Mutating a nanobody against a Methanobacteriales histidine kinase

The target was a histidine kinase from Methanobacteriales, possibly a single domain of it: MLVKEIMNKNIYSIDSSQTIHEALHEMYNHGVERLFIFDKKENPIGVISYKDILLLVGSDETMLDINIVKVSDIMTENVNTIDANDSIQDASNLMLRAEISGLLVTEHEKNVGVITKTDICRIVSISTIIPK

The starting nanobody, numbered sequentially rather than by an antibody scheme, was: QVQLVESGGGLVQVGGSLRLSCVVSGSISNILYMGWYRQAPGKRREMVADILRGGFLNYAGSVKGRFTISRDNAKKTSYLQMNNVKPEDTGVYYCRLISDEPYWGQGTQVTVSS

Folding the sequences together gives this model.
């Protein structure tokens, strides 16, 4: 089964100069756990997740102002990608090895979608395993 | 298995300087946050300075202009340069690190003497 057969074609993004408060709003409004950051040529330059923000502001002891801290201040600059024609096994192994929950999907050097651990779990949930 | 090891604490005269170091041991990557906190006897622990992986700096008002935080990502080390120290800077200084979860160091004592 290929990544392109199950991926989400919607790629949600944010500008690196926006605040992490705005990033949370985008994640909430779209129901996603991460946003990608692209340059003007649509190259992926970063990714930010709600877990990163939670780790920073979920404790009284880390009293950062989410209206001042920028996406560029915390985003992960090494964006992991997978090809749309790779197998879902390849995508699963990359997510496990890199300890991440979602991948940007590319095809012919274009950004074409997102695949997540939830997408993989959904496919597994409809699979039938018959022991013999 | 991940440990934060502080060093550089001790006695320092009023107006003097001291440099604290915090070295991360163990397997850890993608350090999101490094910070320094302090606690004086009978007071709550307070943030002194922190730095995000993108370089955003934050300082407590009481140390602005006197203390400088920096980080060396290659050595996985945080530094706190303490200049022009005052008696109110006395306390236990703790290193904090956040990656996939938060970590604390064991603390190092700084005592400012007149």
């Amino acid at each position: 089964m290929l990544v392109k057969e199950i991926m989400n074609k919607n790629i949600y993004s944010i500008d690196s100069s926006q605040t992490i408060h705005e990033a949370l709003h985008e994640m909430y409004n779209h129901g996603v756990e991460r946003l990608f950051i692209f340059d003007k040529k649509e190259n992926p330059i970063g990714v930010i997740s709600y877990k990163d923000i939670l780790l920073l502001v979920g404790s009284d002891e880390t009293m950062l102002d989410i209206n001042i801290v920028k996406v560029s201040d915390i985003m992960t600059e090494n964006v992991n990608t997978i090809d749309a024609n790779d197998s879902i096994q390849d995508a699963s192994n990359l997510m496990l090895r890199a300890e991440i929950s979602g991948l940007l999907v590319t095809e012919h050097e274009k950004n074409v979608g997102v695949i997540t651990k939830t997408d993989i779990c959904r496919i597994v949930s409809i699979s039938t395993i018959i022991p013999k | 298995q991940v440990q934060l090891v502080e060093s550089g604490g001790g006695l320092v005269q009023v107006g003097g300087s001291l440099r604290l170091s915090c070295v991360v041991s163990g397997s850890i990557s993608n350090i999101l946050y490094m910070g320094w906190y302090r606690q004086a006897p009978g007071k709550r622990r307070e943030m002194v300075a922190d730095i995000l992986r993108g370089g955003f700096l934050n300082y407590a008002g009481s140390v602005k202009g006197r203390f400088t935080i920096s980080r060396d990502n290659a050595k996985k080390t945080s530094y706190l340069q303490m200049n022009n120290v005052k008696p109110e800077d006395t306390g236990v200084y703790y290193c904090r690190l956040i990656s996939d979860e938060p970590y604390w160091g064991q603390g190092t004592q700084v005592t400012v003497s007149s």

Every structure and effect described here came from computational prediction, not measurement.

The first candidate changed the binder's leucine 32 to glutamine, arginine 53 to leucine and glycine 54 to tyrosine. Relative to the starting sequence, the predicted interaction was far weaker. In CDR1, Leu32 had rested against target Asp52, Leu56 and Ile74. In CDR2, Arg53 had formed a salt bridge with target Asp52 and hydrogen bonds to Ile74 and Thr76, while Gly54 bonded backbone to backbone with target Asp73. No reliable pose emerged to show which loss mattered.

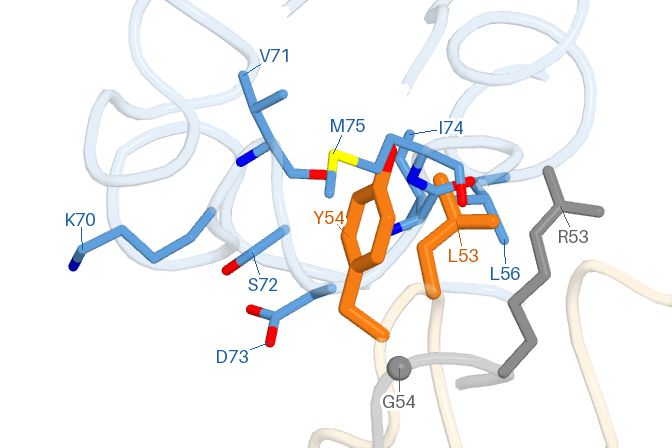
Arginine 53 to leucine and glycine 54 to tyrosine are overlaid on the parent's pose, with old side chains gray, new ones orange and target residues, including Asp73 and Ile74, blue. Here and below, any dashes link polar atoms that lie close in one sampled model; some don't hold up in repeat predictions, and the text doesn't count them.

The next candidate combined aspartate 50 to isoleucine, glycine 54 to tyrosine and arginine 96 to asparagine. It was a better predicted binder and became the parent sequence. Asp50 in CDR2 had only grazed target Leu64, whereas Ile50 packed against Thr62 and Leu64, plausibly a better match for that nonpolar surface. Tyr54 lay against target Asp73, Ile74 and Glu77 and hydrogen-bonded to the Met75 backbone. In CDR3, Asn96 gave up a salt bridge with target Glu61. No single mutation could be credited.

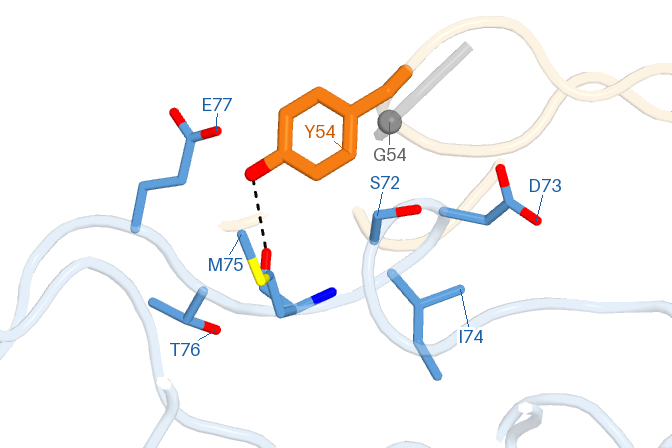
Glycine 54 to tyrosine is shown beside target Asp73, Ile74, Met75 and Glu77.

For tyrosine 33 to phenylalanine in CDR1, the computed binding outlook was strongly negative. Tyr33 had leaned on target Leu56 and Thr62, and without its hydroxyl the binder could not be placed confidently. Phenylalanine keeps the ring, so those contacts did not explain the loss.

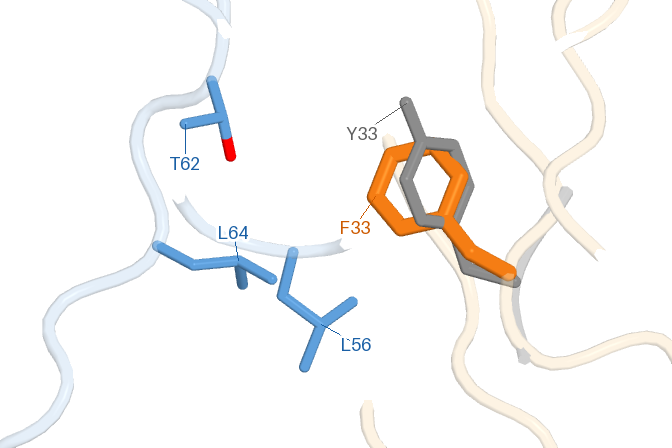
Tyrosine 33 to phenylalanine is shown with target Leu56, Thr62 and Leu64.

Introducing asparagine 30 to phenylalanine, isoleucine 50 to methionine and aspartate 100 to asparagine brought a steep decline in predicted binding. Asn30 and Asp100 had scarcely reached the target, while Ile50 sat against target Thr62 and Leu64. Flexible methionine may have fitted there less well, but the pose was too uncertain to tell.

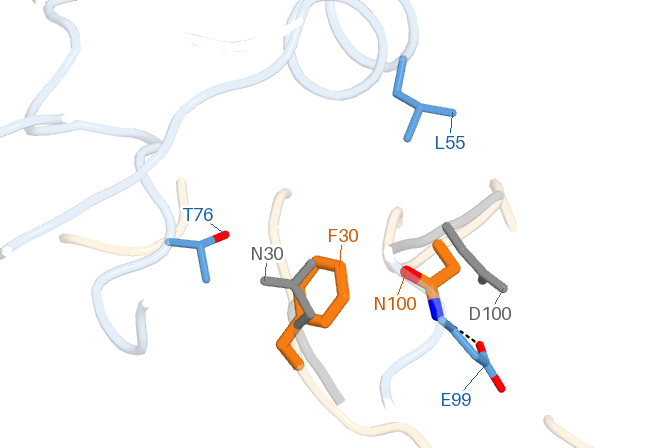
Aspartate 100 to asparagine and asparagine 30 to phenylalanine appear with target Leu55, Thr76 and Glu99.

Changing leucine 52 to tyrosine, arginine 53 to isoleucine and serine 99 to phenylalanine made the modelled interaction far weaker than that of the parent sequence. No dependable pose remained. The binder's Leu52 and Ser99 had made only light contact, but Arg53 had hydrogen-bonded to target Thr76 and the Ile74 and Met75 backbones, a role an isoleucine side chain cannot fill.

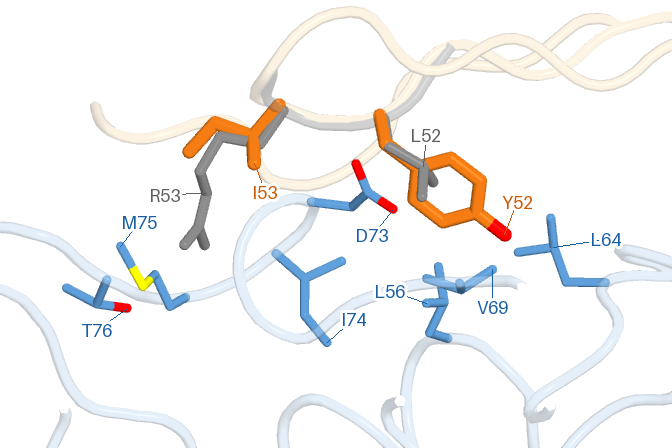
Leucine 52 to tyrosine and arginine 53 to isoleucine are overlaid on the parent's pose near target Val69, Ile74 and Thr76.

The candidate with only arginine 53 to tyrosine was a far worse predicted binder than the parent sequence. Its placement was unresolved. A rigid ring with one hydroxyl probably could not replace arginine's several hydrogen-bond donors along target Ile74, Met75 and Thr76.

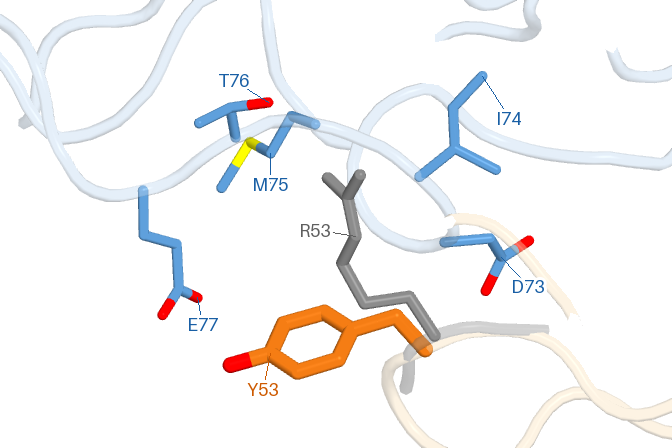
Arginine 53 to tyrosine is overlaid on the parent's pose beside target Asp73 through Glu77.

The computed outlook for phenylalanine 56 to arginine in CDR2 was positive, and the mutation was kept. Phe56 had contacted target Leu64, Ile68, Val69 and Asp73. Arg56 still lay against Asp73 but added a salt bridge to it and a hydrogen bond to the target's Ile68 backbone. These polar bonds apparently outweighed both the lost nonpolar packing and the nearby positive charge of target Lys70.

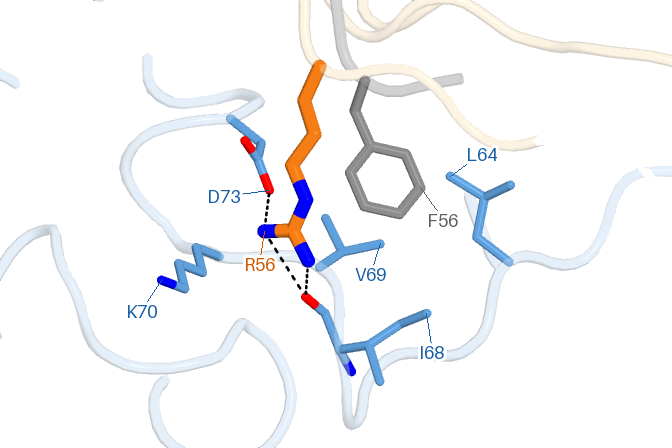
Phenylalanine 56 to arginine is shown with target Ile68, Lys70 and Asp73.

Combining tyrosine 33 to threonine, tyrosine 54 to phenylalanine and serine 99 to glycine lowered predicted binding. In this parent, Tyr33 had packed against target Leu56 and Leu64 and bonded to the Thr62 backbone, whereas the shorter Thr33 hardly reached either leucine. Phe54 lost the hydrogen bond to target Met75, and binder position 99 stayed peripheral. Either loss could have contributed.

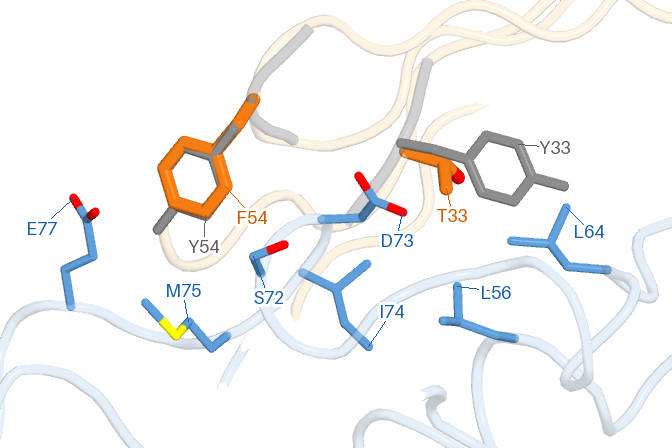
Tyrosine 54 to phenylalanine and tyrosine 33 to threonine appear with target Leu56, Leu64 and Met75.

Alone, tyrosine 54 to phenylalanine made the predicted interaction far weaker. The ring stayed against target Asp73 and Glu77 but lost the Ile74 contact and the Met75 hydrogen bond, suggesting that a ring here needed its hydroxyl as an anchor. The contacts did not explain why the preceding candidate, which included this mutation, suffered less.

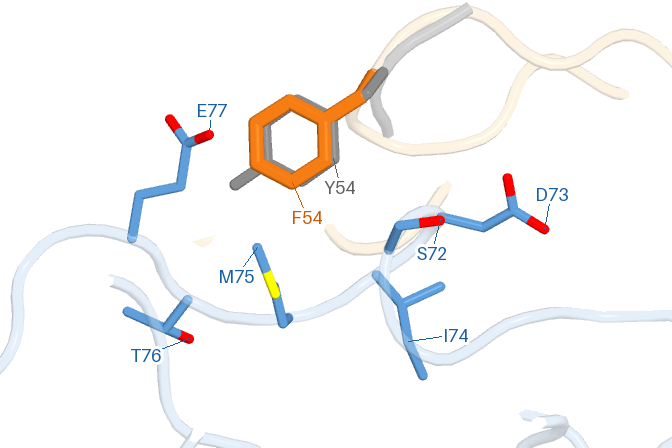
Tyrosine 54 to phenylalanine is shown beside target Ser72 through Glu77.

The candidate carrying tyrosine 33 to leucine, asparagine 96 to histidine and aspartate 100 to serine was a better predicted binder and became the parent sequence. Leu33 retained only the contact with target Leu56, His96 made no stable contact, and Ser100 brushed target Lys51 and Leu55. The gain may have been indirect, since binder Leu32 regained target Ile74, and framework Tyr37 met target Glu61 and hydrogen-bonded to Thr62.

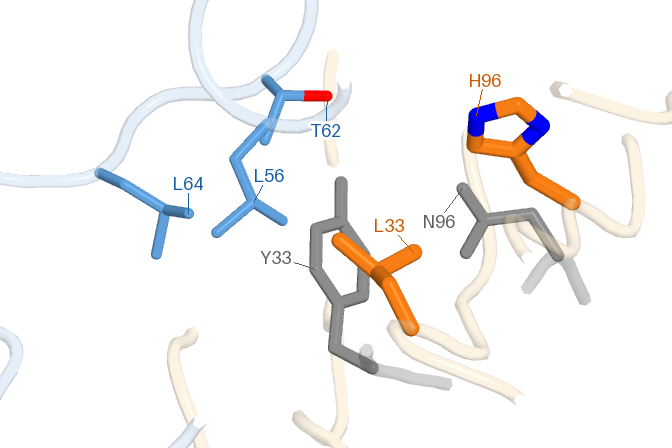
Tyrosine 33 to leucine and asparagine 96 to histidine appear with target Leu56, Thr62 and Leu64.

For arginine 53 to leucine, the modelled binding outlook was sharply negative. Leucine's side chain could offer no hydrogen bonds to target Ile74, Met75 or Thr76, and no trustworthy pose was found. As with tyrosine, bulk seemed no substitute for arginine's polar tip.

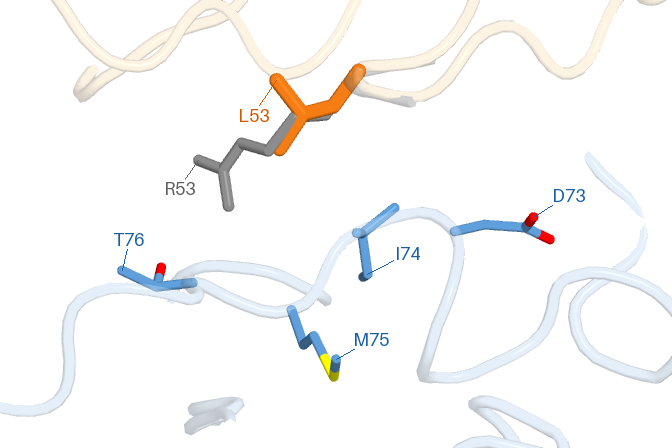
Arginine 53 to leucine is shown beside target Asp73 through Thr76.

Introducing leucine 52 to phenylalanine, arginine 56 to methionine and serine 100 to valine produced a large drop in predicted binding. Binder Leu52 had touched target Val69, and Arg56 had paired with target Asp73. Crowding by the new ring or loss of the charge pair could have been responsible, but the complex was too uncertain to distinguish them.

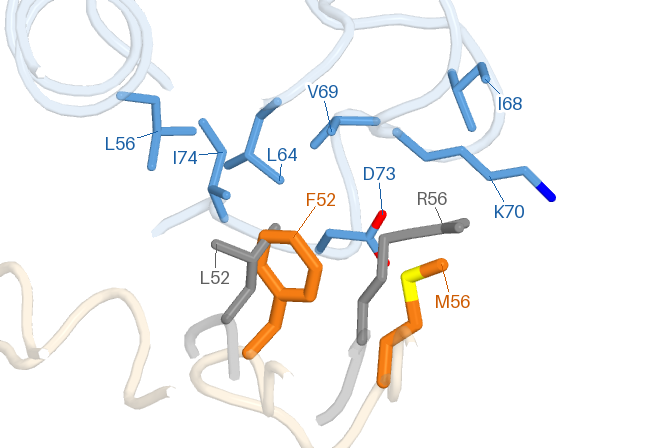
Leucine 52 to phenylalanine and arginine 56 to methionine appear with target Val69 and Asp73.

Reverting tyrosine 54 to glycine made the predicted interaction stronger, and this was carried forward. Gly54 recovered its backbone hydrogen bond with target Asp73, and binder Leu52 settled against Asp73 and Ile74, although Arg53 lost its bond to target Met75. Removing the ring probably let the loop sit closer. A mutation that arrives in a successful group, as Tyr54 did, is therefore worth testing separately.

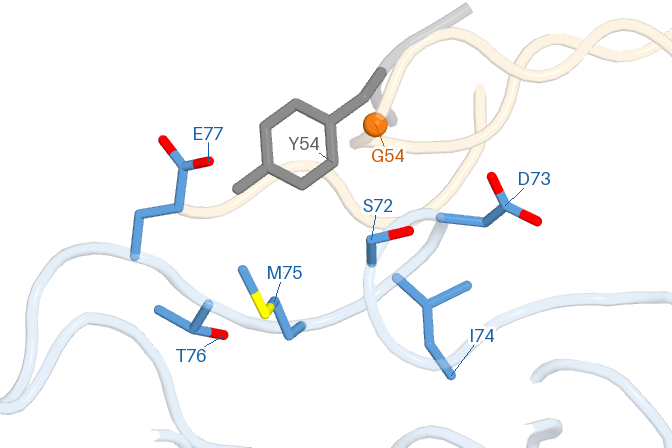
Tyrosine 54 to glycine is shown with target Asp73, Ile74 and Met75.

With glycine 54 to asparagine, arginine 56 to asparagine and isoleucine 98 to phenylalanine, the next candidate was a far worse predicted binder. It altered two residues that held target Asp73, along with the CDR3 residue resting on target Leu55. Asparagine could not preserve the salt bridge, though without a credible pose the cause remained open.

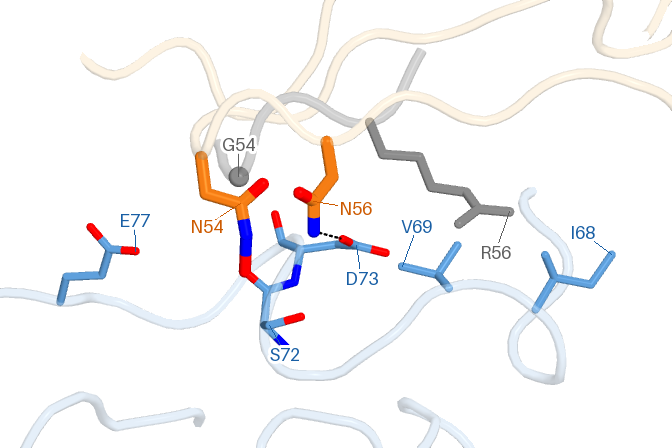
Glycine 54 to asparagine and arginine 56 to asparagine appear with target Ile68 and Asp73.

Asparagine 58 to phenylalanine in CDR2 had a positive computed outlook and joined the parent sequence. Asn58 had bonded to the target's Met63 backbone and touched Leu64. Phe58 instead packed against target Ile68, a natural partner for a nonpolar ring. Arg56 also regained its bond to the Ile68 backbone, and framework Trp104 met target Thr62, so some benefit may have come from resettling.

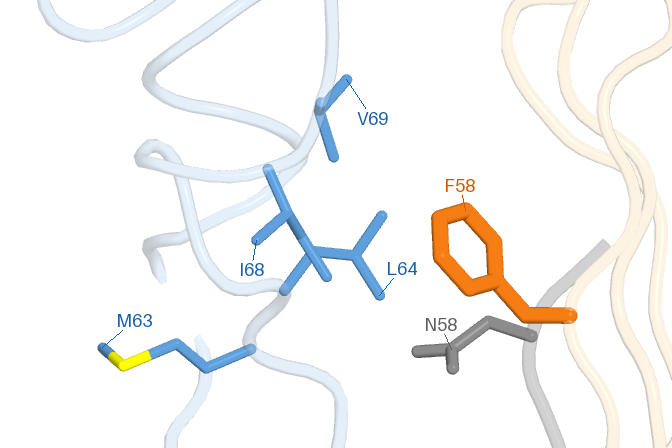
Asparagine 58 to phenylalanine is shown with target Met63, Leu64 and Ile68.

Introducing serine 100 to asparagine gave no appreciable shift in predicted binding, so serine stayed. Ser100 had only skimmed target Lys51 and Leu55, while Asn100 hydrogen-bonded to target Glu99. A bond at the interface edge may gain little over bonding to water.

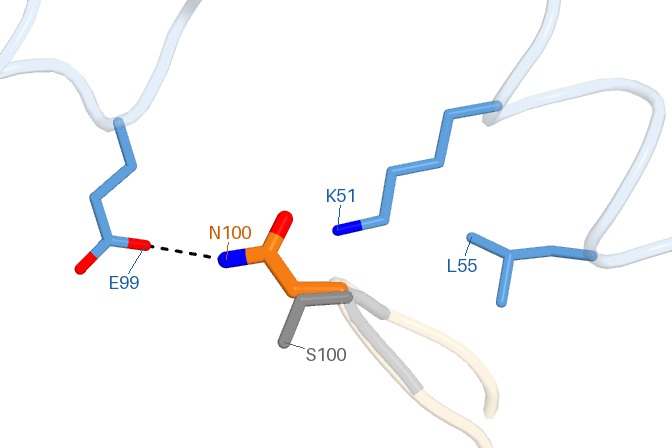
Serine 100 to asparagine is shown with target Lys51, Leu55 and Glu99.

Together, leucine 33 to isoleucine, arginine 53 to serine and serine 100 to threonine made the modelled interaction far weaker. Binder positions 33 and 100 remained marginal. Ser53 bonded to the target's Asp73 backbone but lost arginine's hold on Ile74 and Thr76, and Phe58 left target Ile68. Shortening residue 53 was the likeliest cause, given the single mutations there.

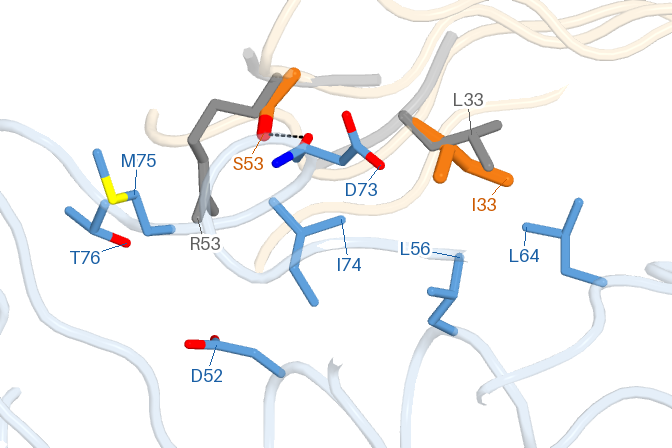
Arginine 53 to serine and leucine 33 to isoleucine appear with target Leu56, Asp73, Ile74 and Thr76.

The candidate with asparagine 30 to isoleucine, leucine 32 to methionine and serine 99 to tryptophan was a worse predicted binder than the parent sequence. Met32 kept leucine's contacts with target Asp52, Leu56 and Ile74 but lost Leu55. Neither Ile30 nor Trp99 gained a firm contact, so their added nonpolar surface apparently offered no compensation.

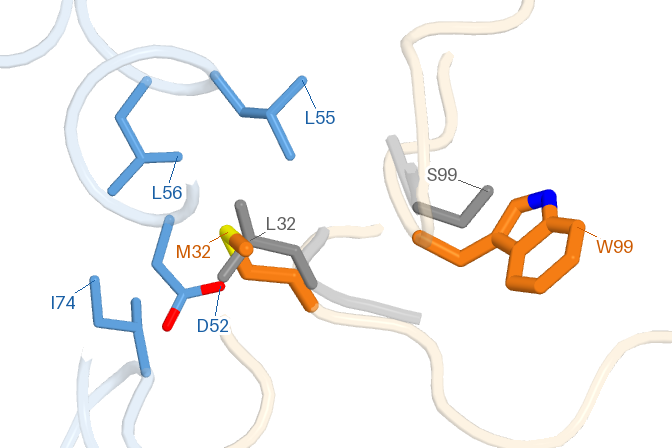
Leucine 32 to methionine and serine 99 to tryptophan appear with target Asp52, Leu55, Leu56 and Ile74.

The best design overall was the candidate that introduced Phe58. It also differed from the start by Leu33, Ile50, Arg56, His96 and Ser100, and it had a confidently modelled interface and far better predicted binding than the start: QVQLVESGGGLVQVGGSLRLSCVVSGSISNILLMGWYRQAPGKRREMVAIILRGGRLFYAGSVKGRFTISRDNAKKTSYLQMNNVKPEDTGVYYCHLISSEPYWGQGTQVTVSS

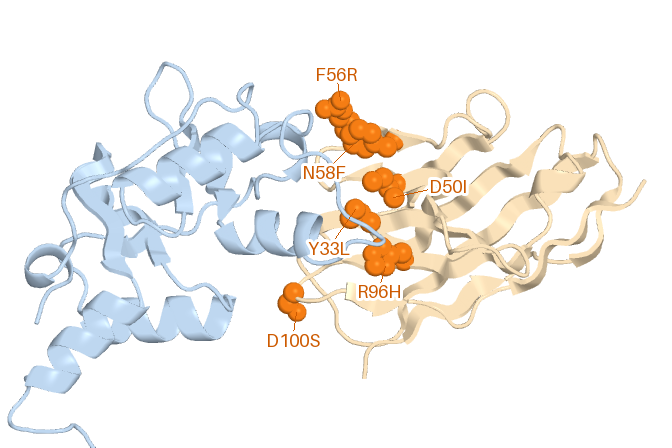
The final complex shows the target in pale blue and the binder in pale orange, with side chains that differ from the start as orange spheres.

For this target, the predictions favored a CDR2 that gripped Asp73 through Thr76 with polar bonds. Binder Arg53 supplied several hydrogen bonds, Gly54 allowed a close backbone approach, and Arg56 paired with the charge of target Asp73. Nonpolar binder side chains surrounded this center, with Ile50 on target Leu64, Leu52 on target Ile74, Phe58 on target Ile68, Leu32 on target Leu55, Leu56 and Ile74, and Ile98 on target Leu55. In the framework, Tyr37 and Trp104 met target Thr62 and Arg45 formed a salt bridge with target Glu61, though none was mutated.

The predictions most consistently disfavored replacing the binder's Arg53. They also penalized phenylalanine in place of tyrosine at binder positions 33 and 54, and every combination that removed Arg56 or put large nonpolar residues at the peripheral positions 30 and 99.